User: Loops, strands and a short helical stretch form the surface that this antibody Fv covers on its target, a Rieske (2Fe-2S) iron-sulfur domain protein from Clostridiales Family XVII. Incertae Sedis.

Target: MTTSAPWIRACRVDDIDPAIPYFVEINNQPLALYRVGDDVFATDDTCSHQEASLSEGSYAGYIVTCPRHGGQFDIRTGQAVKMPAVSPITVFPVKVVDGDVYVAVDKSGPLD

Starting antibody: VH: EVTLKESGPALVKPTQTLTLTCTFSGFSLTKGQMGVGWIRQPPGKALEWLANILWNDDKDYNPSLKNRLTISKDTSKNQVVLTMTNMDPVDTATYYCARKINSPLDVWGQGTMVTVSS VL: DIQMTQSPSSLSASVGDRVTITCLASEDINAALAWYQQKPGKAPKLLIYAASYLKSGVPSRFSGSGSGTDYTLTISSLQPEDFATYYCQQHVLLPWTFGGGTKVEIK

Modelled complex:
């Protein structure tokens, strides 16, 4: 059975800089949000290479760069696209409703 | 209105330790994505980044000055402190602190001139 | 470290001239480039970040462009208050590095 995580409001679309990822924490999950045109994307904020914050870096188009190691990821898929990044990062579903950004962060599993 | 102001000695002797304080207002280092950076500029020369400290106490240092720099914050006083050991006449510069919102340094202090001379 | 090479090191121009300053990075910086204006005796002022995004309150005669390793700052119609030194800075990878500066003098 596939369970859908609840949609949680993260921010306004206009809060997201077109070149600087927007940091938000939802359910203890640090996230980086990105805007490309009218589209919004969400990834884990933690770079898979080492404990670095992607929201402290920058992005152009669909490519975010880790500020400490220079590794790059595609924000649409989470795939590593430039060394030293080799492992993907998690991407999360996003929707925009009336200028509000919602993210589904799967806390997954039954609540105790 | 965001402001930052550097304070510290104008004159330091070679080998001494420099301590600079950045006092800021209009923002807090207790919430996400905020930071303070230190940058210096020798007279008539280009800018050089020294160190950053973030709201979560993450720190980064220019590796060319490795082991000479220490950065810390006191969020209750809205202050950031930079310490630089073993000062040398080549370290003579104007020292700036600036607010970091992610990557860009969007608001700078006026700077403080530090001369290192015997 | 990423080296930033600015050119020219200085230029003279008349009020109303179009001025272009270039900044070359030693490797691809993915458009993570800032431009600063510094007037004599003053702190730098951020003009542009991420190659082309104008900081709020900066006059529209300033623009930035470029990608990869090659970036430019353009002043479309030079004004007397634009007398200053301009610096580029990459903000993609620590340590952050600055160009050597371009001094713009009004004829």
């Amino acid at each position: 059975m596939t369970t859908s995580a609840p949609w949680i409001r993260a921010c306004r679309v206009d809060d997201i800089d077109p070149a600087i990822p927007y940091f938000v924490e939802i359910n203890n999950q640090p996230l980086a949000l990105y805007r490309v045109g009218d589209d919004v994307f969400a990834t884990d904020d933690t770079c898979s290479h080492q404990e670095a914050s992607l929201s402290e870096g920058s992005y152009a188009g669909y490519i975010v760069t880790c500020p400490r190691h220079g590794g790059q990821f595609d924000i649409r898929t989470g795939q590593a696209v430039k060394m030293p990044a080799v492992s993907p990062i998690t991407v999360f579903p996003v929707k925009v409703v009336d200028g509000d950004v919602y993210v589904a962060v799967d806390k997954s599993g039954p609540l105790d | 209105e965001v402001t930052l102001k550097e304070s510290g000695p104008a004159l330091v002797k070679p080998t001494q330790t420099l301590t600079l304080t950045c006092t800021f207002s209009g923002f807090s280092l207790t919430k996400g994505q905020m930071g303070v950076g230190w940058i210096r500029q020798p007279p008539g020369k280009a800018l050089e980044w020294l160190a950053n400290i973030l709201w979560n106490d993450d720190k980064d240092y220019n590796p060319s000055l490795k082991n000479r720099l220490t950065i810390s914050k006191d969020t209750s006083k809205n202050q950031v402190v930079l310490t630089m050991t073993n000062m040398d006449p080549v370290d003579t510069a104007t020292y700036y602190c600036a607010r970091k919102i992610n990557s860009p340094l969007d608001v700078w202090g006026q700077g403080t001139m530090v001369t290192v001379s015997s | 470290d990423i080296q930033m090479t600015q050119s020219p090191s200085s230029l003279s121009a008349s009020v109303g001239d179009r001025v272009t300053i270039t900044c070359l990075a030693s490797e691809d910086i993915n458009a993570a480039l800032a431009w600063y204006q510094q007037k004599p005796g003053k702190a730098p002022k951020l003009l542009i970040y991420a190659a082309s995004y104008l900081k709020s309150g900066v006059p529209s005669r300033f623009s930035g462009s470029g990608s990869g390793t090659d970036y430019t700052l353009t002043i479309s119609s030079l004004q007397p208050e634009d007398f200053a030194t301009y610096y580029c800075q990459q903000h993609v990878l620590l340590p952050w590095t600055f160009g050597g500066g371009t001094k713009v003098e009004i004829k």

How do they meet?

Reply: The patch mixes the hydrophobic Ile20 and Phe23 with the charged Asp17, Glu56 and Arg68, and both antibody chains reach it. All structures and binding outcomes here are computed by a model rather than measured.

Antibody residues carry HC or LC for heavy or light chain, and unlabelled residues are the target's. Numbering is sequential along each chain. Each round mutates the reference, the best design so far.

User: HC Ser103, in CDR-H3, hydrogen-bonds to the backbone of Glu56 and Gly57. Is HC Ser103Thr favourable or unfavourable for binding?

Reply: Favourable, by prediction, and it becomes the reference. Threonine lacks those bonds and only grazes Ile20, so its contacts do not explain the gain.

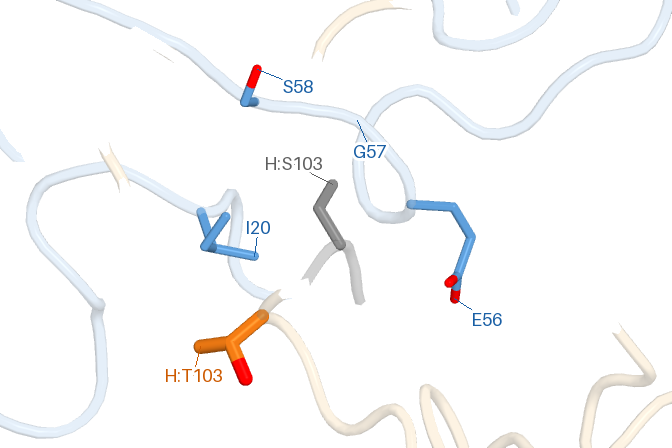
HC Ser103Thr, with the old side chain gray, the new one orange, and target residues including Ile20, Glu56 and Gly57 blue. Each close-up shows one of several predicted models, with close polar atoms joined by dashes; the text goes by what most predictions agree on, which may be fewer bonds.

User: LC Leu93, in CDR-L3, rests against Arg68 and His69. Is LC Leu93Tyr a stronger or weaker binder than the reference?

Reply: Much weaker, the model predicts. Tyrosine lies against Gly70 instead, and HC Gln33 loses hydrogen bonds to the backbone of Phe23 and Ser55. The mutation may disturb how both chains sit.

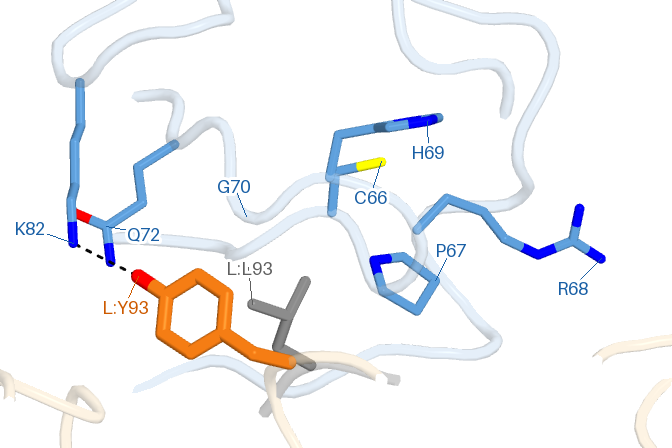
LC Leu93Tyr beside Arg68, His69 and Gly70.

User: HC Asn102, in CDR-H3, just brushes Ile20 in the reference. After HC Asn102Trp, how well does the antibody bind?

Reply: Far less well than before, as modelled. Tryptophan presses against Ile20, but the salt bridge from HC Lys100 to Glu56 disappears, and HC Asp58 ends up near that same negative charge. The bulky ring probably upsets the charge pairing.

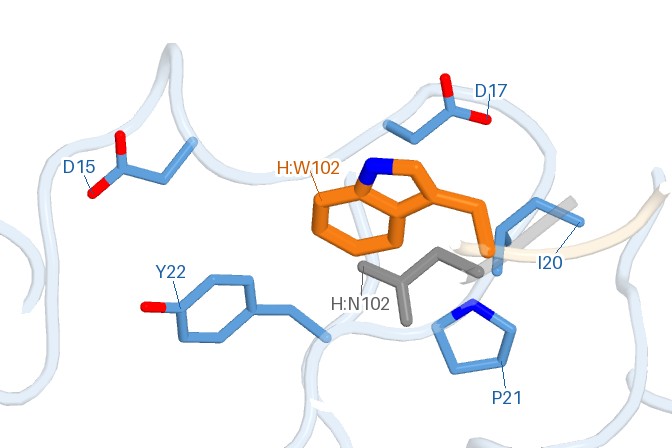
HC Asn102Trp near Asp17, Ile20 and Tyr22.

User: LC Tyr49, a framework residue, leans on Asp17 and hydrogen-bonds to it. Characterise the binding outcome of LC Tyr49Arg.

Reply: Predicted binding is severely impaired. Arginine forms a salt bridge with Asp17, while HC Pro104 gains contact with Ile20 and LC Leu94 with Arg68. Charged groups are costly to strip of water, so the bridge may not repay the loss of the ring's fit.

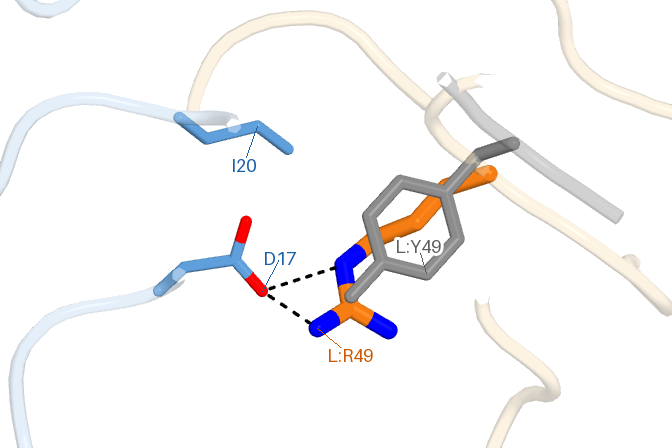
LC Tyr49Arg with Asp17 and Ile20.

User: Back at HC Asn102 and its light contact with Ile20, is HC Asn102Tyr favourable or unfavourable?

Reply: Unfavourable in the prediction. Tyrosine skims Asp17, Ile20 and Tyr22, and again Glu56 loses HC Lys100 and has HC Asp58 nearby. Two rings causing the same disruption suggest limited room.

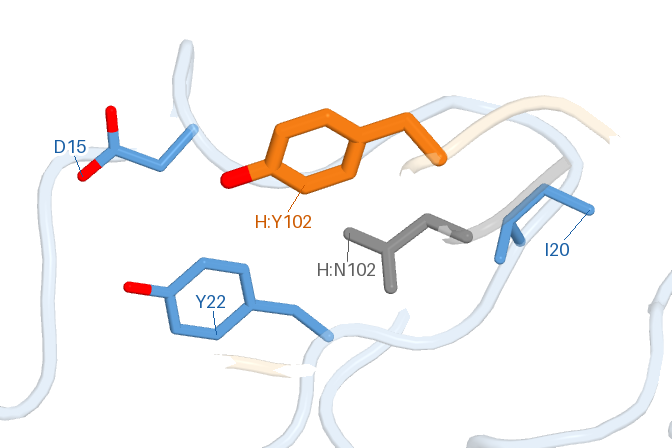
HC Asn102Tyr near Ile20 and Tyr22.

User: Does HC Asn102Ala, replacing that same asparagine beside Ile20, give a stronger or weaker binder?

Reply: Stronger, as computed, and the mutation is carried forward. Alanine nestles against Glu56, HC Thr103 meets Gly57, and LC Tyr49 reaches Ile20. A small side chain plausibly lets the loop settle closer.

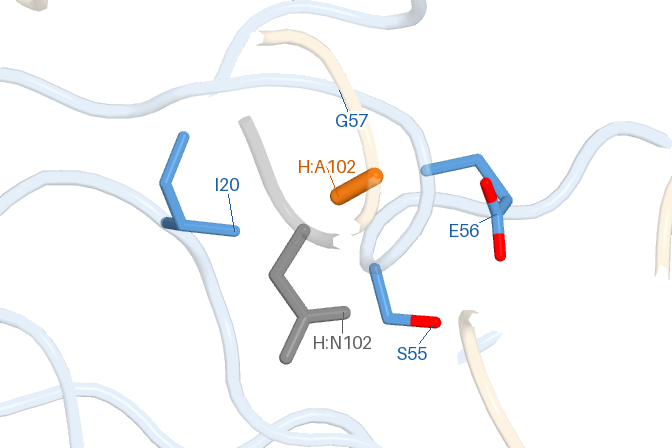
HC Asn102Ala with Ile20, Glu56 and Gly57.

User: HC Gln33, in CDR-H1, hydrogen-bonds to the backbone of Pro21, Phe23 and Ser55 and lies against Tyr22 and Phe23. HC Thr103 contacts Gly57. How well does HC Gln33Arg+Thr103Ser bind?

Reply: It is expected to bind less well than the reference. Arginine still meets Phe23, but trades the backbone bonds for salt bridges to Asp45 and Glu56 and hydrogen bonds to Ser53 and Ser55. Serine makes only faint contacts. HC Trp55 shifts from Phe23 to Glu56, and LC Leu93 loses Arg68. The backbone bonds may be worth more than the added charge pairs, though undoing the threonine could also explain the decline.

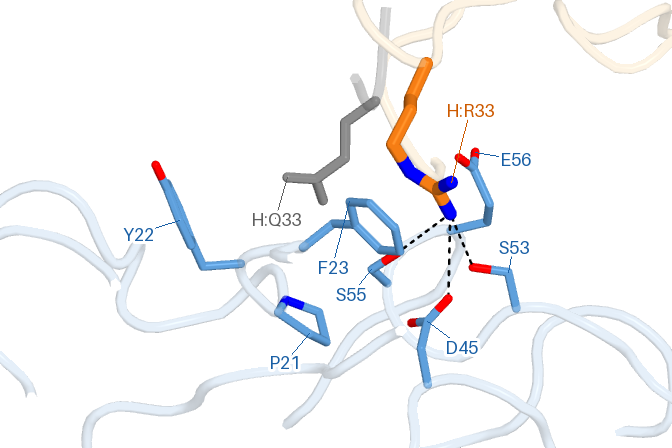
HC Gln33Arg among Phe23, Asp45, Ser55 and Glu56.

User: LC Tyr49 now touches Ile20 as well as bonding to Asp17. What is the binding outcome of LC Tyr49Lys?

Reply: Impaired binding, by prediction. Lysine makes a salt bridge with Asp17 but gives up Ile20, and LC Tyr53 loses Ala19. As with arginine, positive charge seems a poor substitute for a ring and its hydroxyl.

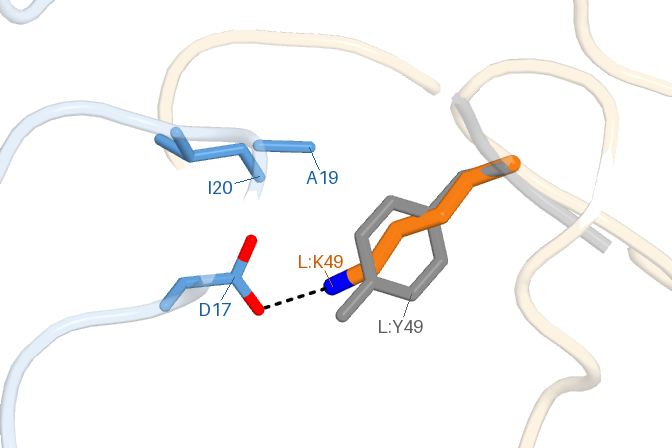
LC Tyr49Lys beside Asp17, Ala19 and Ile20.

User: HC Gly32, in CDR-H1, has no lasting target contact, and HC Pro104, in CDR-H3, rests on Ile20. Is HC Gly32Pro+Pro104Ile favourable or unfavourable?

Reply: Favourable in the model, so both join the reference. The new proline meets Phe23, and isoleucine keeps the contact with Ile20. Better hydrophobic packing is a likely reason, but neither mutation can be credited alone.

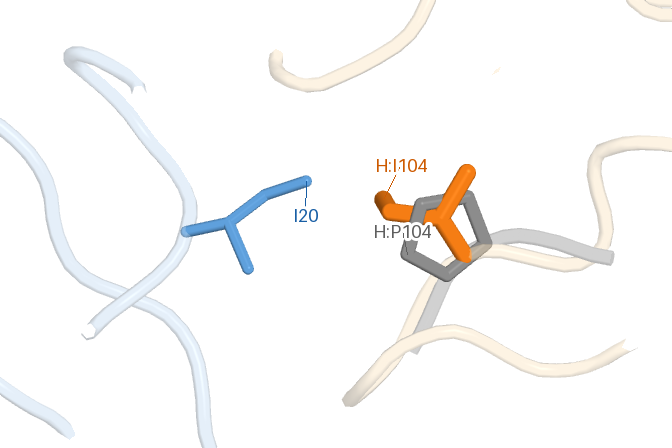
HC Pro104Ile next to Ile20.

User: HC Leu54, in CDR-H2, touches Glu56, while LC Tyr53, in CDR-L2, covers Pro18 and Ala19. Is HC Leu54Asn + LC Tyr53Val stronger or weaker?

Reply: Neither; predicted binding is about on par, and the reference stays. Asparagine only brushes Glu56, and valine hardly reaches Pro18. The original contacts may contribute little, unless opposing effects cancel.

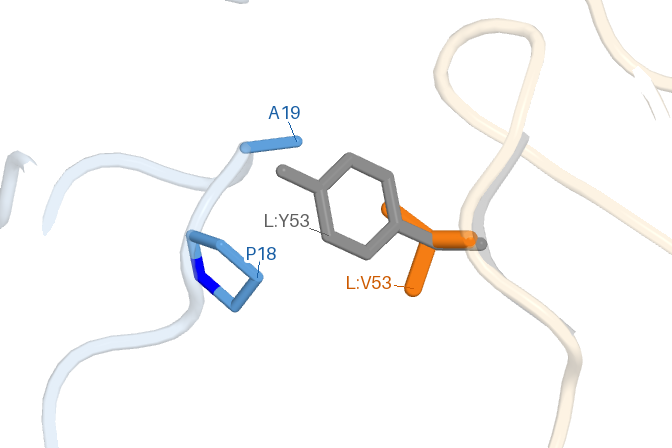
LC Tyr53Val with Pro18 and Ala19.

User: HC Asp58, in CDR-H2, forms a salt bridge with Arg68. After HC Asp58Gln, how well does the antibody bind?

Reply: Probably about as well as before, the model suggests, so the reference holds. Glutamine lies against Arg68 without the bridge. HC Asp60 also pairs with that arginine, which may make a second acid dispensable.

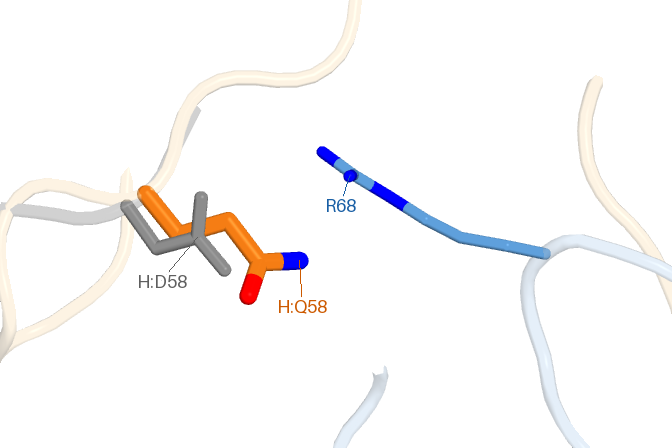
HC Asp58Gln beside Arg68.

User: HC Ala102 sits against Glu56, and LC Ala31, in CDR-L1, grazes Ala60. Characterise the outcome of HC Ala102Leu + LC Ala31Trp.

Reply: Computed binding is greatly impaired. The model cannot place this antibody reliably, so there are no new contacts to interpret. Crowding at HC position 102 would fit earlier rounds, but the tryptophan could also be responsible.

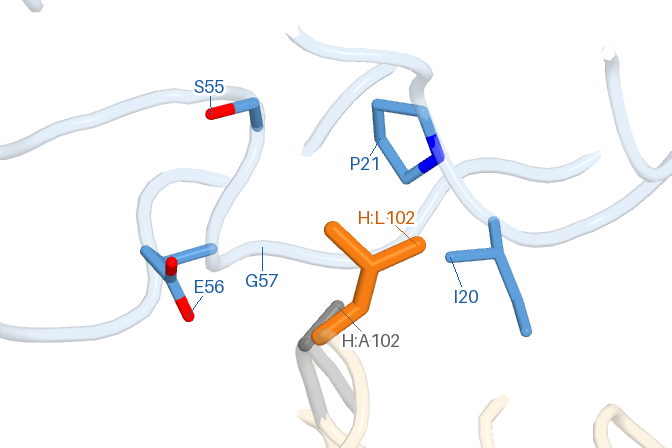
HC Ala102Leu, laid onto the reference's pose, near Ile20, Glu56 and Gly57.

User: LC Leu93 contacts Arg68 and His69. Is LC Leu93Trp favourable or unfavourable?

Reply: Neither; it looks neutral in the prediction and is not kept. Tryptophan lies against Pro67 and Gly70, perhaps making up for leucine's contacts. Size alone therefore seems not to explain tyrosine's result, although that comes from an earlier reference.

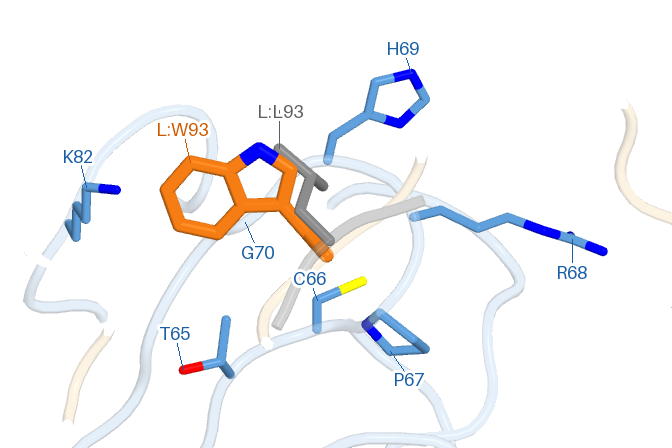
LC Leu93Trp among Pro67, Arg68, His69 and Gly70.

User: In CDR-L2, LC Ala50 skims Ala19, and LC Tyr53 covers Pro18 and Ala19. Is LC Ala50Asp+Tyr53Asn stronger or weaker than the reference?

Reply: Weaker, as modelled. Aspartate presses on Ala19, while asparagine scarcely reaches Pro18 and Ala19. Polar groups probably suit these nonpolar residues poorly, though the two effects cannot be separated.

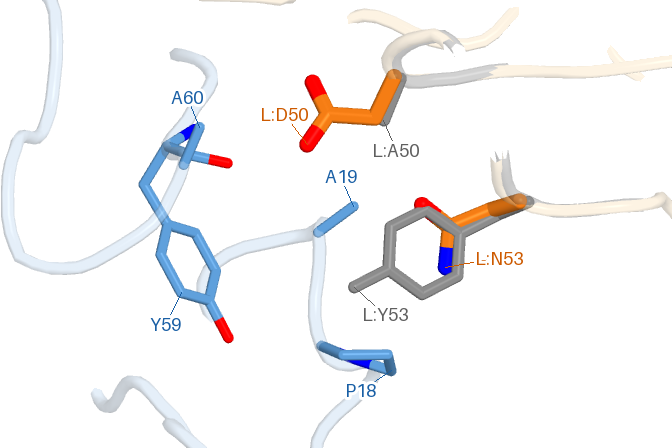
LC Ala50Asp+Tyr53Asn near Pro18 and Ala19.

User: LC Val92, in CDR-L3, rests on Thr65. How well does the antibody bind after LC Val92Leu?

Reply: About as well as before, by prediction, leaving the reference unchanged. Leucine still meets Thr65, while HC Trp55 loses contact with Phe23. Either aliphatic side chain appears to serve.

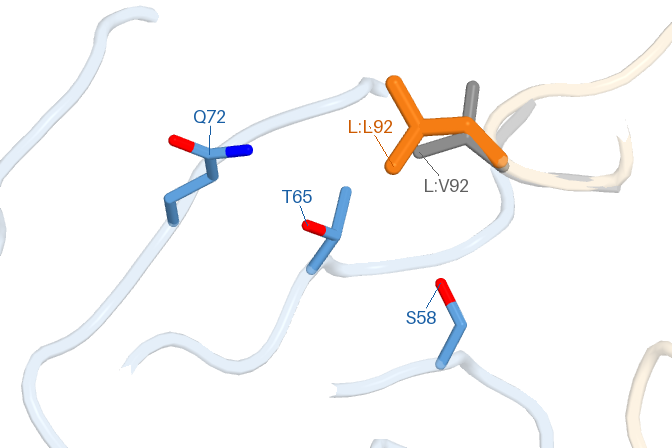
LC Val92Leu with Ser58, Thr65 and Gln72.

User: Which design ranks highest overall?

Reply: The one carrying HC Gly32Pro+Asn102Ala+Ser103Thr+Pro104Ile, with LC unchanged. It is predicted to bind far better than the start, with a confidently modelled interface.

Its sequence: VH: EVTLKESGPALVKPTQTLTLTCTFSGFSLTKPQMGVGWIRQPPGKALEWLANILWNDDKDYNPSLKNRLTISKDTSKNQVVLTMTNMDPVDTATYYCARKIATILDVWGQGTMVTVSS VL: DIQMTQSPSSLSASVGDRVTITCLASEDINAALAWYQQKPGKAPKLLIYAASYLKSGVPSRFSGSGSGTDYTLTISSLQPEDFATYYCQQHVLLPWTFGGGTKVEIK

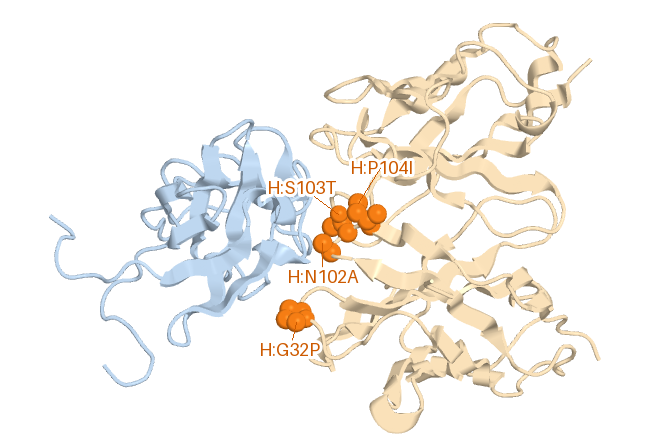
The whole complex, with the target pale blue, the antibody pale orange and the side chains of HC Gly32Pro+Asn102Ala+Ser103Thr+Pro104Ile as orange spheres.

User: What does this target want from a binder?

Reply: The predictions favour a close-fitting CDR-H3, with small HC Ala102 and HC Thr103 against Glu56 and Gly57, and positive HC Lys100 paired with Glu56. As a pair, nonpolar HC Pro32 and HC Ile104 suit Phe23 and Ile20. The best design also keeps HC Gln33 bonded to the target backbone, aromatic LC Tyr49 at Asp17, and negative charge beside Arg68.

There is some latitude at HC position 58 and LC position 92, and LC position 93 accepts leucine or tryptophan. The predictions argue against tyrosine there, bulky rings at HC position 102, positive charge at LC position 49, and aspartate and asparagine together facing Pro18 and Ala19. They favour preserving the existing fit over trading it for new salt bridges.